# Fitting a minibinder to a DNA methyltransferase N-terminal domain

The surface this binder covers is mostly helical, with exposed aliphatic and aromatic side chains, several arginines and some adjoining loops. It belongs to an N6 adenine-specific DNA methyltransferase N-terminal domain-containing protein from Streptococcaceae, and the sequence may represent just one domain. Every structure and binding outcome here is computed, and nothing has been measured.

Target sequence: MNNSKLPIFQSNDINISNEVNMVWSIANTLRGAYRADKYRDVIIPLFVIARLEAALLPTKQSVVEAYAKNQNTPKQVLESISGYKYYNASKFTLKNLLDEPDNIKTNFESYLEGYSNRVQDILKSLNLAPKSI

Starting minibinder, 90 residues: DKIDKLFDKFDNFLNKILQEYEDDDDDDGALEAAKEVIDKFEKLLKKYGGDDADDAEGFPKMFNKMDDKKKKKVYKAFDVITFLLIKEIN

Predicted starting complex, target first:
């Protein structure tokens, strides 16, 4: 067994249908905000981002509250709350982006900016969070 | 049958990647490995679904037509990419 491999991916049942529906809803809503020839470059990133988010969801509210109380909270404290070497301090989740479809580009950018800087850098390096989303 | 062999070849590649990064202290090149997995995955999906692989309405249709073995390999690809990113984060 690989001790540090795939801890996020031990969902027993397929949450993939729900994940696919969410990803397609976000991608369709974003479709009006950027060129069609970039559409496919969003699908795989959204699936990967959804998995990164899923690991954080149980502690997300606590991270968001700690950050809101003190925007200078050290990253190590937020990581301790999340239980991972990364976090997302924005109020957004992928699902609640769909609550304001007319604002989805701005809100999605805010959502991505809520990730730890290292996560943002990694996603940018892979073209998983292009500026024109 | 030819498509099944392409999925098997891709799965073998995923297994090679997982073996390469099996040890916690071997995180060198994880980002480049993630790029390679993404590239091969996109090419596989294009060969399987053609234009549907890039289309918002087509992707669910393509995915729903896959048998369980192919679906598992698609899920595994996302898992491997995410695993490599967590390696890079740490």

Each mutant is made from the best design so far, called the reference, and compared with it. The starting design is the first reference. Edits come in pairs, so any reason given for an outcome is an inference.

## The binder's loop and helices

The first mutant is Q19W+D54Y. Binder Q19, in helix 1, has no lasting contact with the target, while loop residue D54 forms a salt bridge with target R40.

The calculation disfavors the pair, and it is dropped. W19 finds no steady partner, and Y54 rests against R40 without a charge to pair with it. The lost bridge may be the cost, though the tryptophan could also contribute.

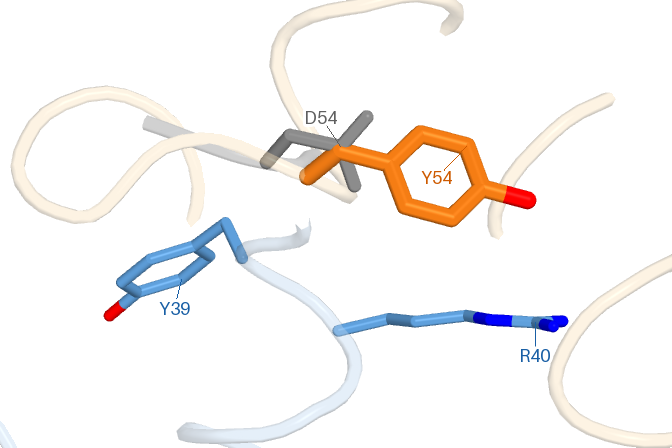
D54Y beside target Y39 and R40, with the old side chain gray, the new one orange and target residues blue. Throughout, dashed lines are the polar contacts of just the one model drawn; some don't hold up in repeat predictions, and the text doesn't count them.

Next comes P60S+L85F. In the binder, P60 of helix 3 lies against target W24, and L85 of helix 4 against target L126.

This mutant is predicted to bind more weakly. S60 still meets W24, and F85 reaches target V48 and I122 as well as L126. Target R40 trades binder D54 for D39 and E42, so the wider contact may come at the price of a disturbed fit elsewhere.

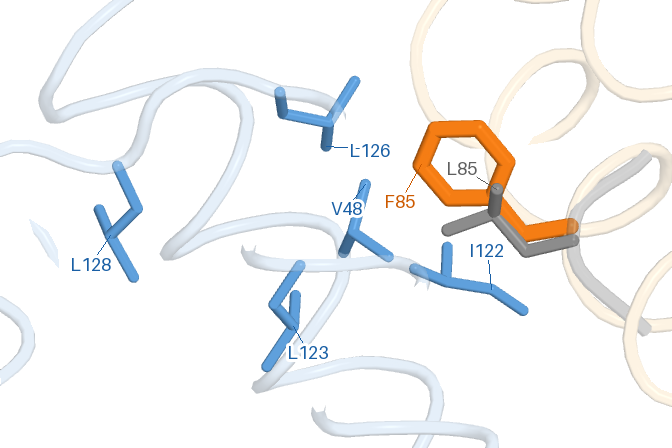
L85F among target V48, I122, L123, L126 and L128.

Y75F+I89W changes both ends of helix 4. Binder Y75 touches target I16, and I89 sits among target K85, Y86, V119 and I122.

The result is disfavored by the calculation. F75 adds target E19, V20, F47 and R51, while W89 gains target L52 and R118 but leaves K85. Binder F78 loses R51 and binder E88 loses I122, suggesting that the new rings displace their neighbors.

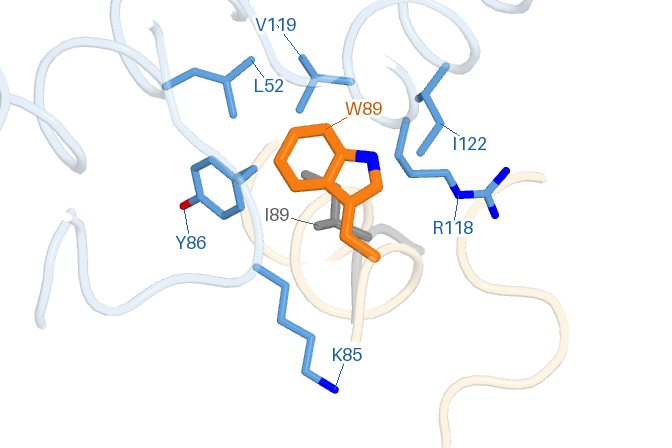
I89W with target L52, K85, Y86, R118, V119 and I122.

F41Y+E42F alters adjacent helix 2 residues that both touch target I44. Binder E42 also lies near the like charge of target D41.

Predicted binding weakens. Both new rings contact I44, and F42 also leans on target R40. These contacts do not explain the decline.

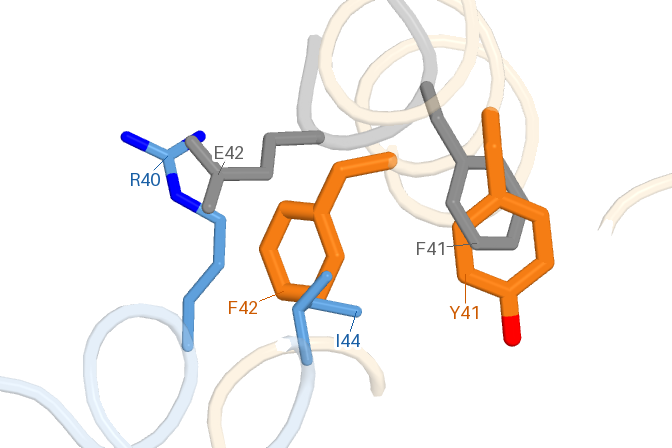
F41Y and E42F next to target R40 and I44.

In L18M+K87H, neither original residue, in binder helices 1 and 4 respectively, touches the target consistently.

The calculation finds little difference, and the reference stays. M18 reaches target L6 and H87 remains unengaged, so an added contact need not bring a net gain.

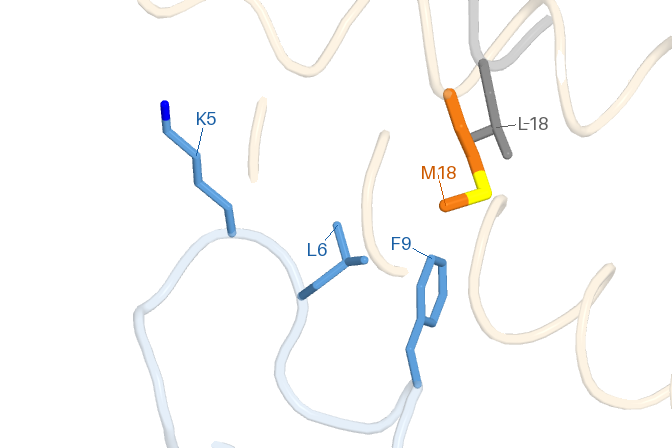
L18M near target K5, L6 and F9.

## Helix 4 and the target's hydrophobic face

Y75L+K87A replaces the binder tyrosine that touches target I16 and shortens the unengaged lysine.

Predicted binding is about the same, and neither edit is kept. L75 meets target I16 and F47. Elsewhere, target R40 switches its salt bridge from binder D54 to E42, and target Y39 exchanges binder A56 for L45. Position 75 apparently can do without a ring.

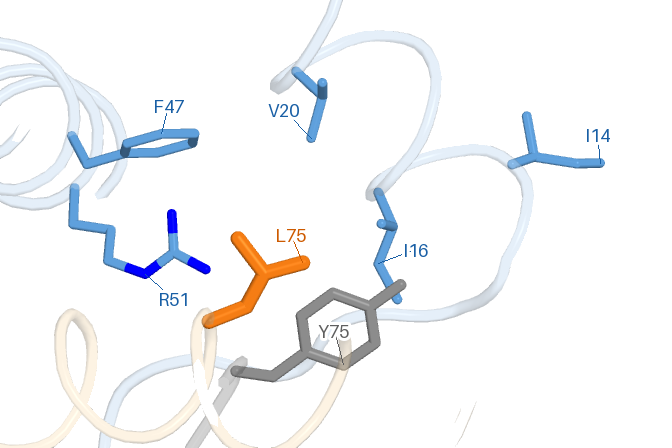
Y75L with target I14, I16, V20, F47 and R51.

I38L+F78P edits two hydrophobic binder residues. I38, in helix 2, touches target L128, and F78, in helix 4, lies against target I44, F47 and R51.

The calculation strongly disfavors this mutant. It cannot be placed reliably on the target, so no new contacts can be read. Proline is the likelier cause, since it removes a large ring and a backbone hydrogen bond donor within a helix, but I38L is not tested alone.

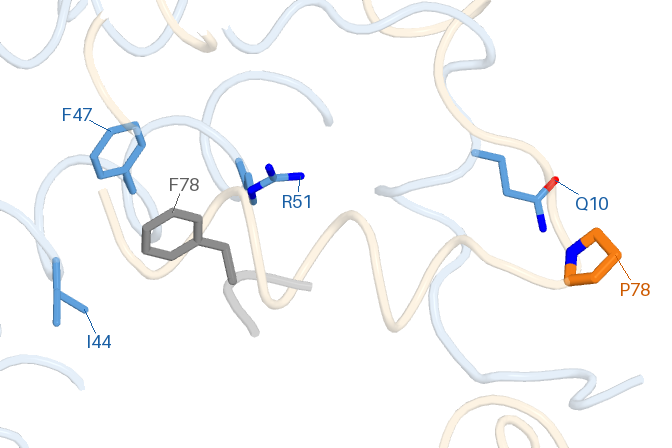
F78P laid onto the reference pose, near target Q10, I44, F47 and R51.

T82F+I89D stays on helix 4, where T82 touches target L52 and I89 meets target K85, Y86, V119 and I122.

The pair is predicted to bind more weakly, and the binder shifts position. F82 retains L52, but D89 only grazes target R118, which loses its salt bridge to binder E88. A short, charged side chain probably suits this largely nonpolar site poorly.

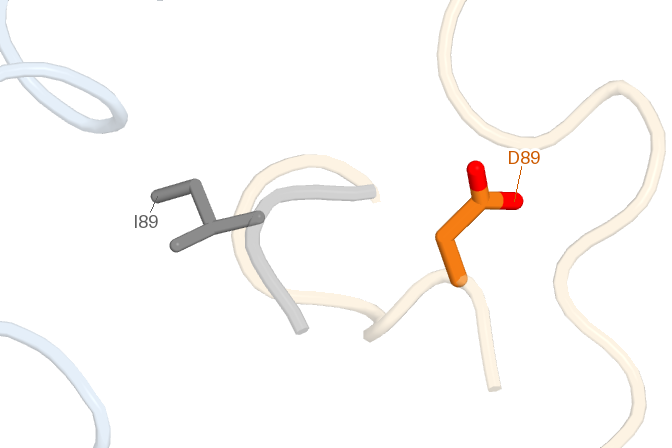
I89D, with the old binder laid onto the new pose.

## Around target I16 and W24

P60E+Y75M replaces the binder proline against target W24 and the tyrosine against target I16.

The calculation favors this mutant, which becomes the reference. E60 keeps W24, and M75 touches both I16 and target F47. Binder E42 moves away from target D41, takes over the R40 bridge from binder D54, and joins binder L45 against target Y39. Flexible methionine may fit well, and glutamate may suit helix 3 better than proline. Similar contacts arise in Y75L+K87A without a gain, so contacts alone cannot account for this one.

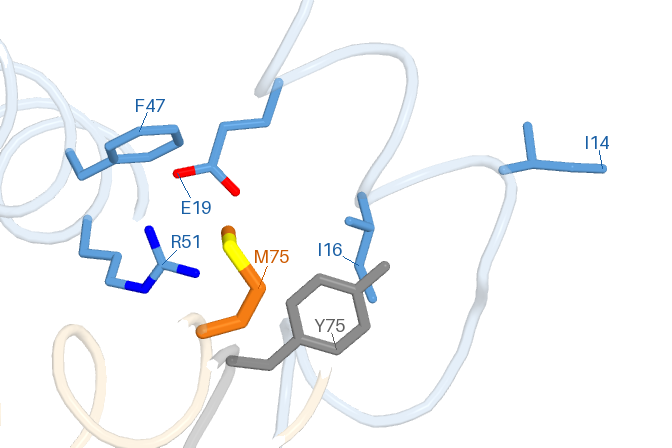
Y75M among target I14, I16, E19, F47 and R51.

On that background comes A53E+F63W. Binder loop residue A53 brushes target Y39, and F63 of helix 3 rests on target V20 and W24.

This design is predicted to bind more tightly, and both edits join the reference. E53 still only brushes Y39, whereas W63 spans target I16, V20 and W24. Binder D54 gains a salt bridge to target K38 and binder M62 meets Y39, though E42 loses target Y39 and I44. The larger ring plausibly covers the hydrophobic patch better, but the loop's new contacts may matter too.

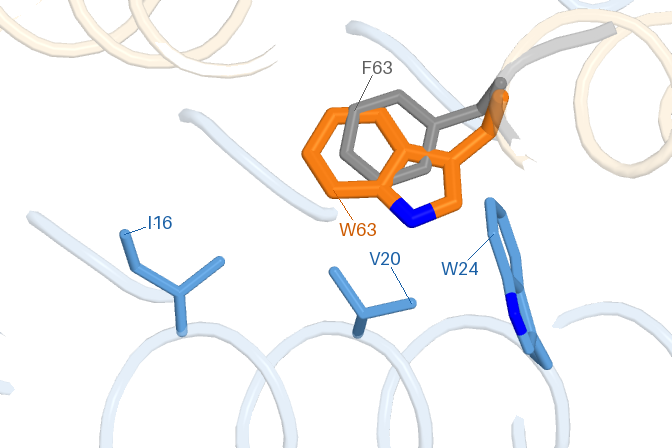
F63W against target I16, V20 and W24.

## The target's Y39 region and the salt bridges

N15Q+L45E pairs an edit in binder helix 1, where N15 has no stable target contact, with one in helix 2, where L45 touches target Y39.

The mutant is predicted to bind far more weakly. Q15 stays unengaged, and E45 lies against target R40. Binder E42 loses its bridge to R40, and binder D54 its backbone hydrogen bond to Y39. Putting a charge in place of leucine seems to upset this whole cluster.

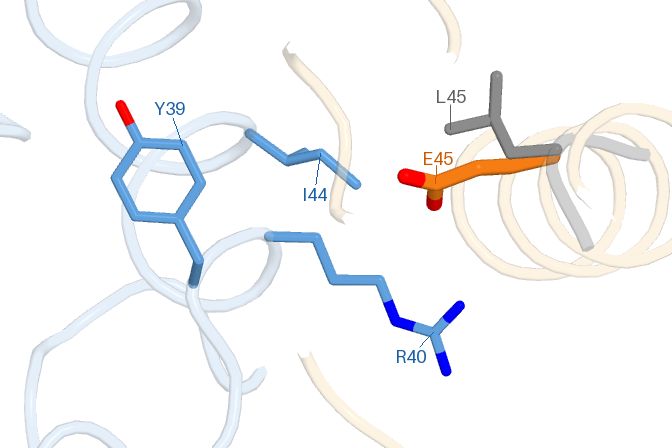
L45E beside target Y39, R40 and I44.

L45F+I81E changes the same leucine against target Y39, along with I81 of binder helix 4, which contacts target V48.

It is heavily disfavored by the calculation, which yields no trustworthy bound arrangement. Burying glutamate against valine would be costly, and phenylalanine might crowd Y39. Either or both could be responsible.

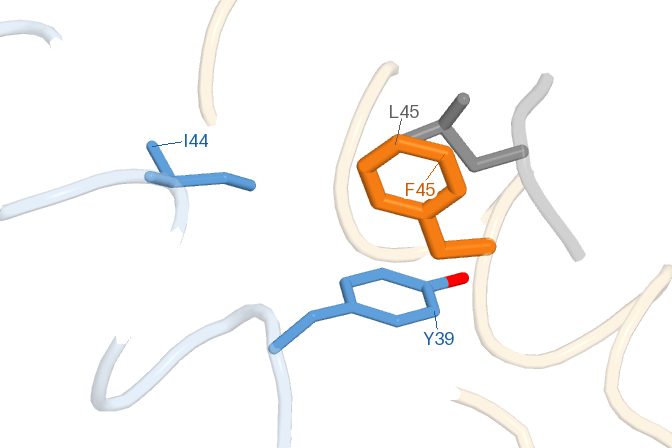
L45F laid onto the reference pose, with target Y39 and I44.

In A56N+E88Y, the binder's helix 3 alanine touches target I43 and makes a backbone hydrogen bond with target D37. Its helix 4 glutamate bridges to target R118 and touches target I122.

The calculation favors the reference over this mutant. N56 keeps I43 and Y88 keeps I122, but the hydrogen bond and salt bridge disappear, as does binder D54's backbone bond to target Y39. Losing these polar links probably hurts.

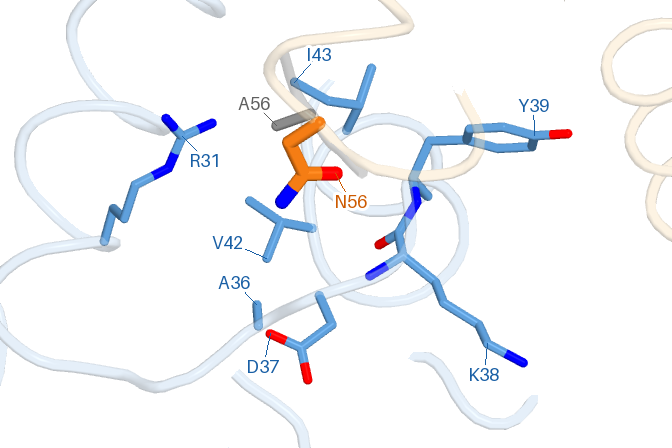
A56N with nearby target residues, including D37, K38, Y39 and I43.

I38V+E88D shortens two binder side chains by one carbon each. I38 now touches target R40, L126 and L128, while E88 meets target R118 and I122.

Binding is predicted to be weaker. V38 only skims R40 and L126, and D88 holds the salt bridge but loses I122. Reach appears to matter even when the chemistry is conserved.

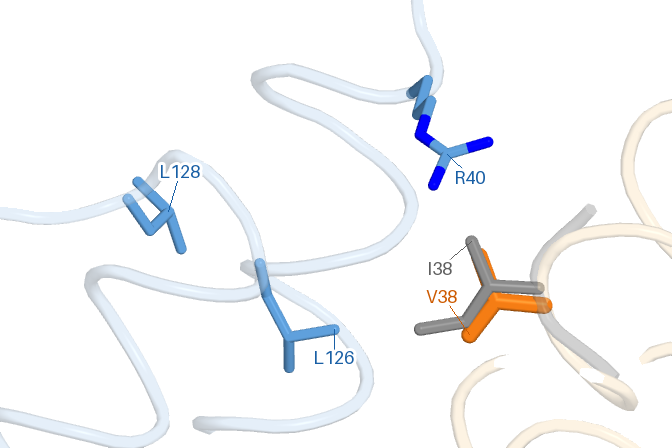
I38V near target R40, L126 and L128.

E57Q+F59V falls in binder helix 3. E57 lightly touches target R31, and F59 nestles against target W24, Y39 and I43.

This pair is disfavored by the calculation. Q57 grazes target N28 and R31, and V59 keeps the ring's partners while adding target K38. However, binder D54 loses both its bridge to K38 and its backbone bond to Y39. The smaller, branched valine may support the neighboring loop less well.

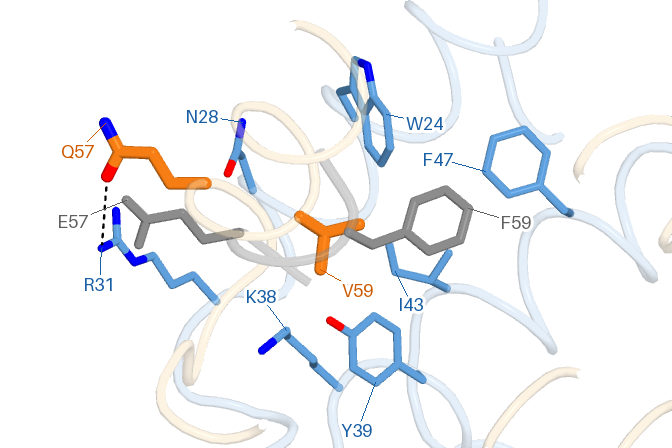
E57Q and F59V with target residues including W24, R31, K38, Y39 and I43.

D54E+D79N edits two binder aspartates. Loop residue D54 bridges to target K38 and bonds to the backbone of target Y39, while D79 of helix 4 bridges to target R51.

The mutant is predicted to bind more weakly. E54 preserves the loop's interactions, whereas N79 offers R51 only a neutral hydrogen bond. The lost charge pair is the more obvious explanation, although the longer glutamate could carry its own cost.

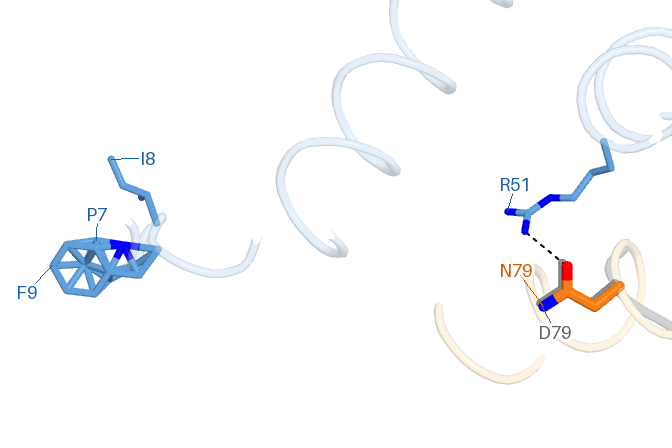
D79N beside target P7, I8, F9 and R51.

## The whole interface

The best design is the start plus A53E+P60E+F63W+Y75M. It is predicted to bind far more tightly than the start, with a confidently modelled interface.

Final sequence: DKIDKLFDKFDNFLNKILQEYEDDDDDDGALEAAKEVIDKFEKLLKKYGGDDEDDAEGFEKMWNKMDDKKKKKVMKAFDVITFLLIKEIN

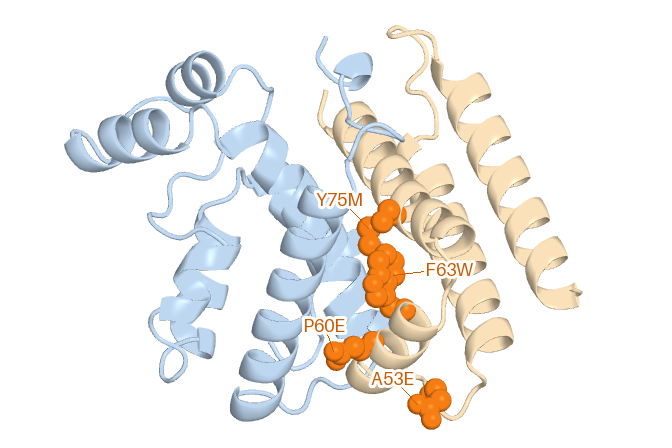
The final complex, with the target pale blue, the binder pale orange and the side chains changed from the start as orange spheres.

The predictions favor a hydrophobic binder face: F78, I81, L85 and I89 on helix 4, with I38, F41 and L45 on helix 2. Near target I16, V20 and W24, they favor binder M75 together with E60, and W63 together with the more distant E53. Around this face they favor acidic side chains opposite basic ones, with binder E42, D54, D79 and E88 meeting target R40, K38, R51 and R118 respectively. Backbone hydrogen bonds from binder D54 and A56 hold the target's D37 to Y39 stretch, with the ring of binder F59 alongside.

As far as paired edits can show, the predictions argue against proline within helix 4, negative charge at binder positions 45, 81 and 89, shorter side chains at 38 and 59, and giving up salt bridges. Extra bulk helps only selectively, since mutants with large rings at 85 or 89 gain contacts yet are predicted to bind more weakly.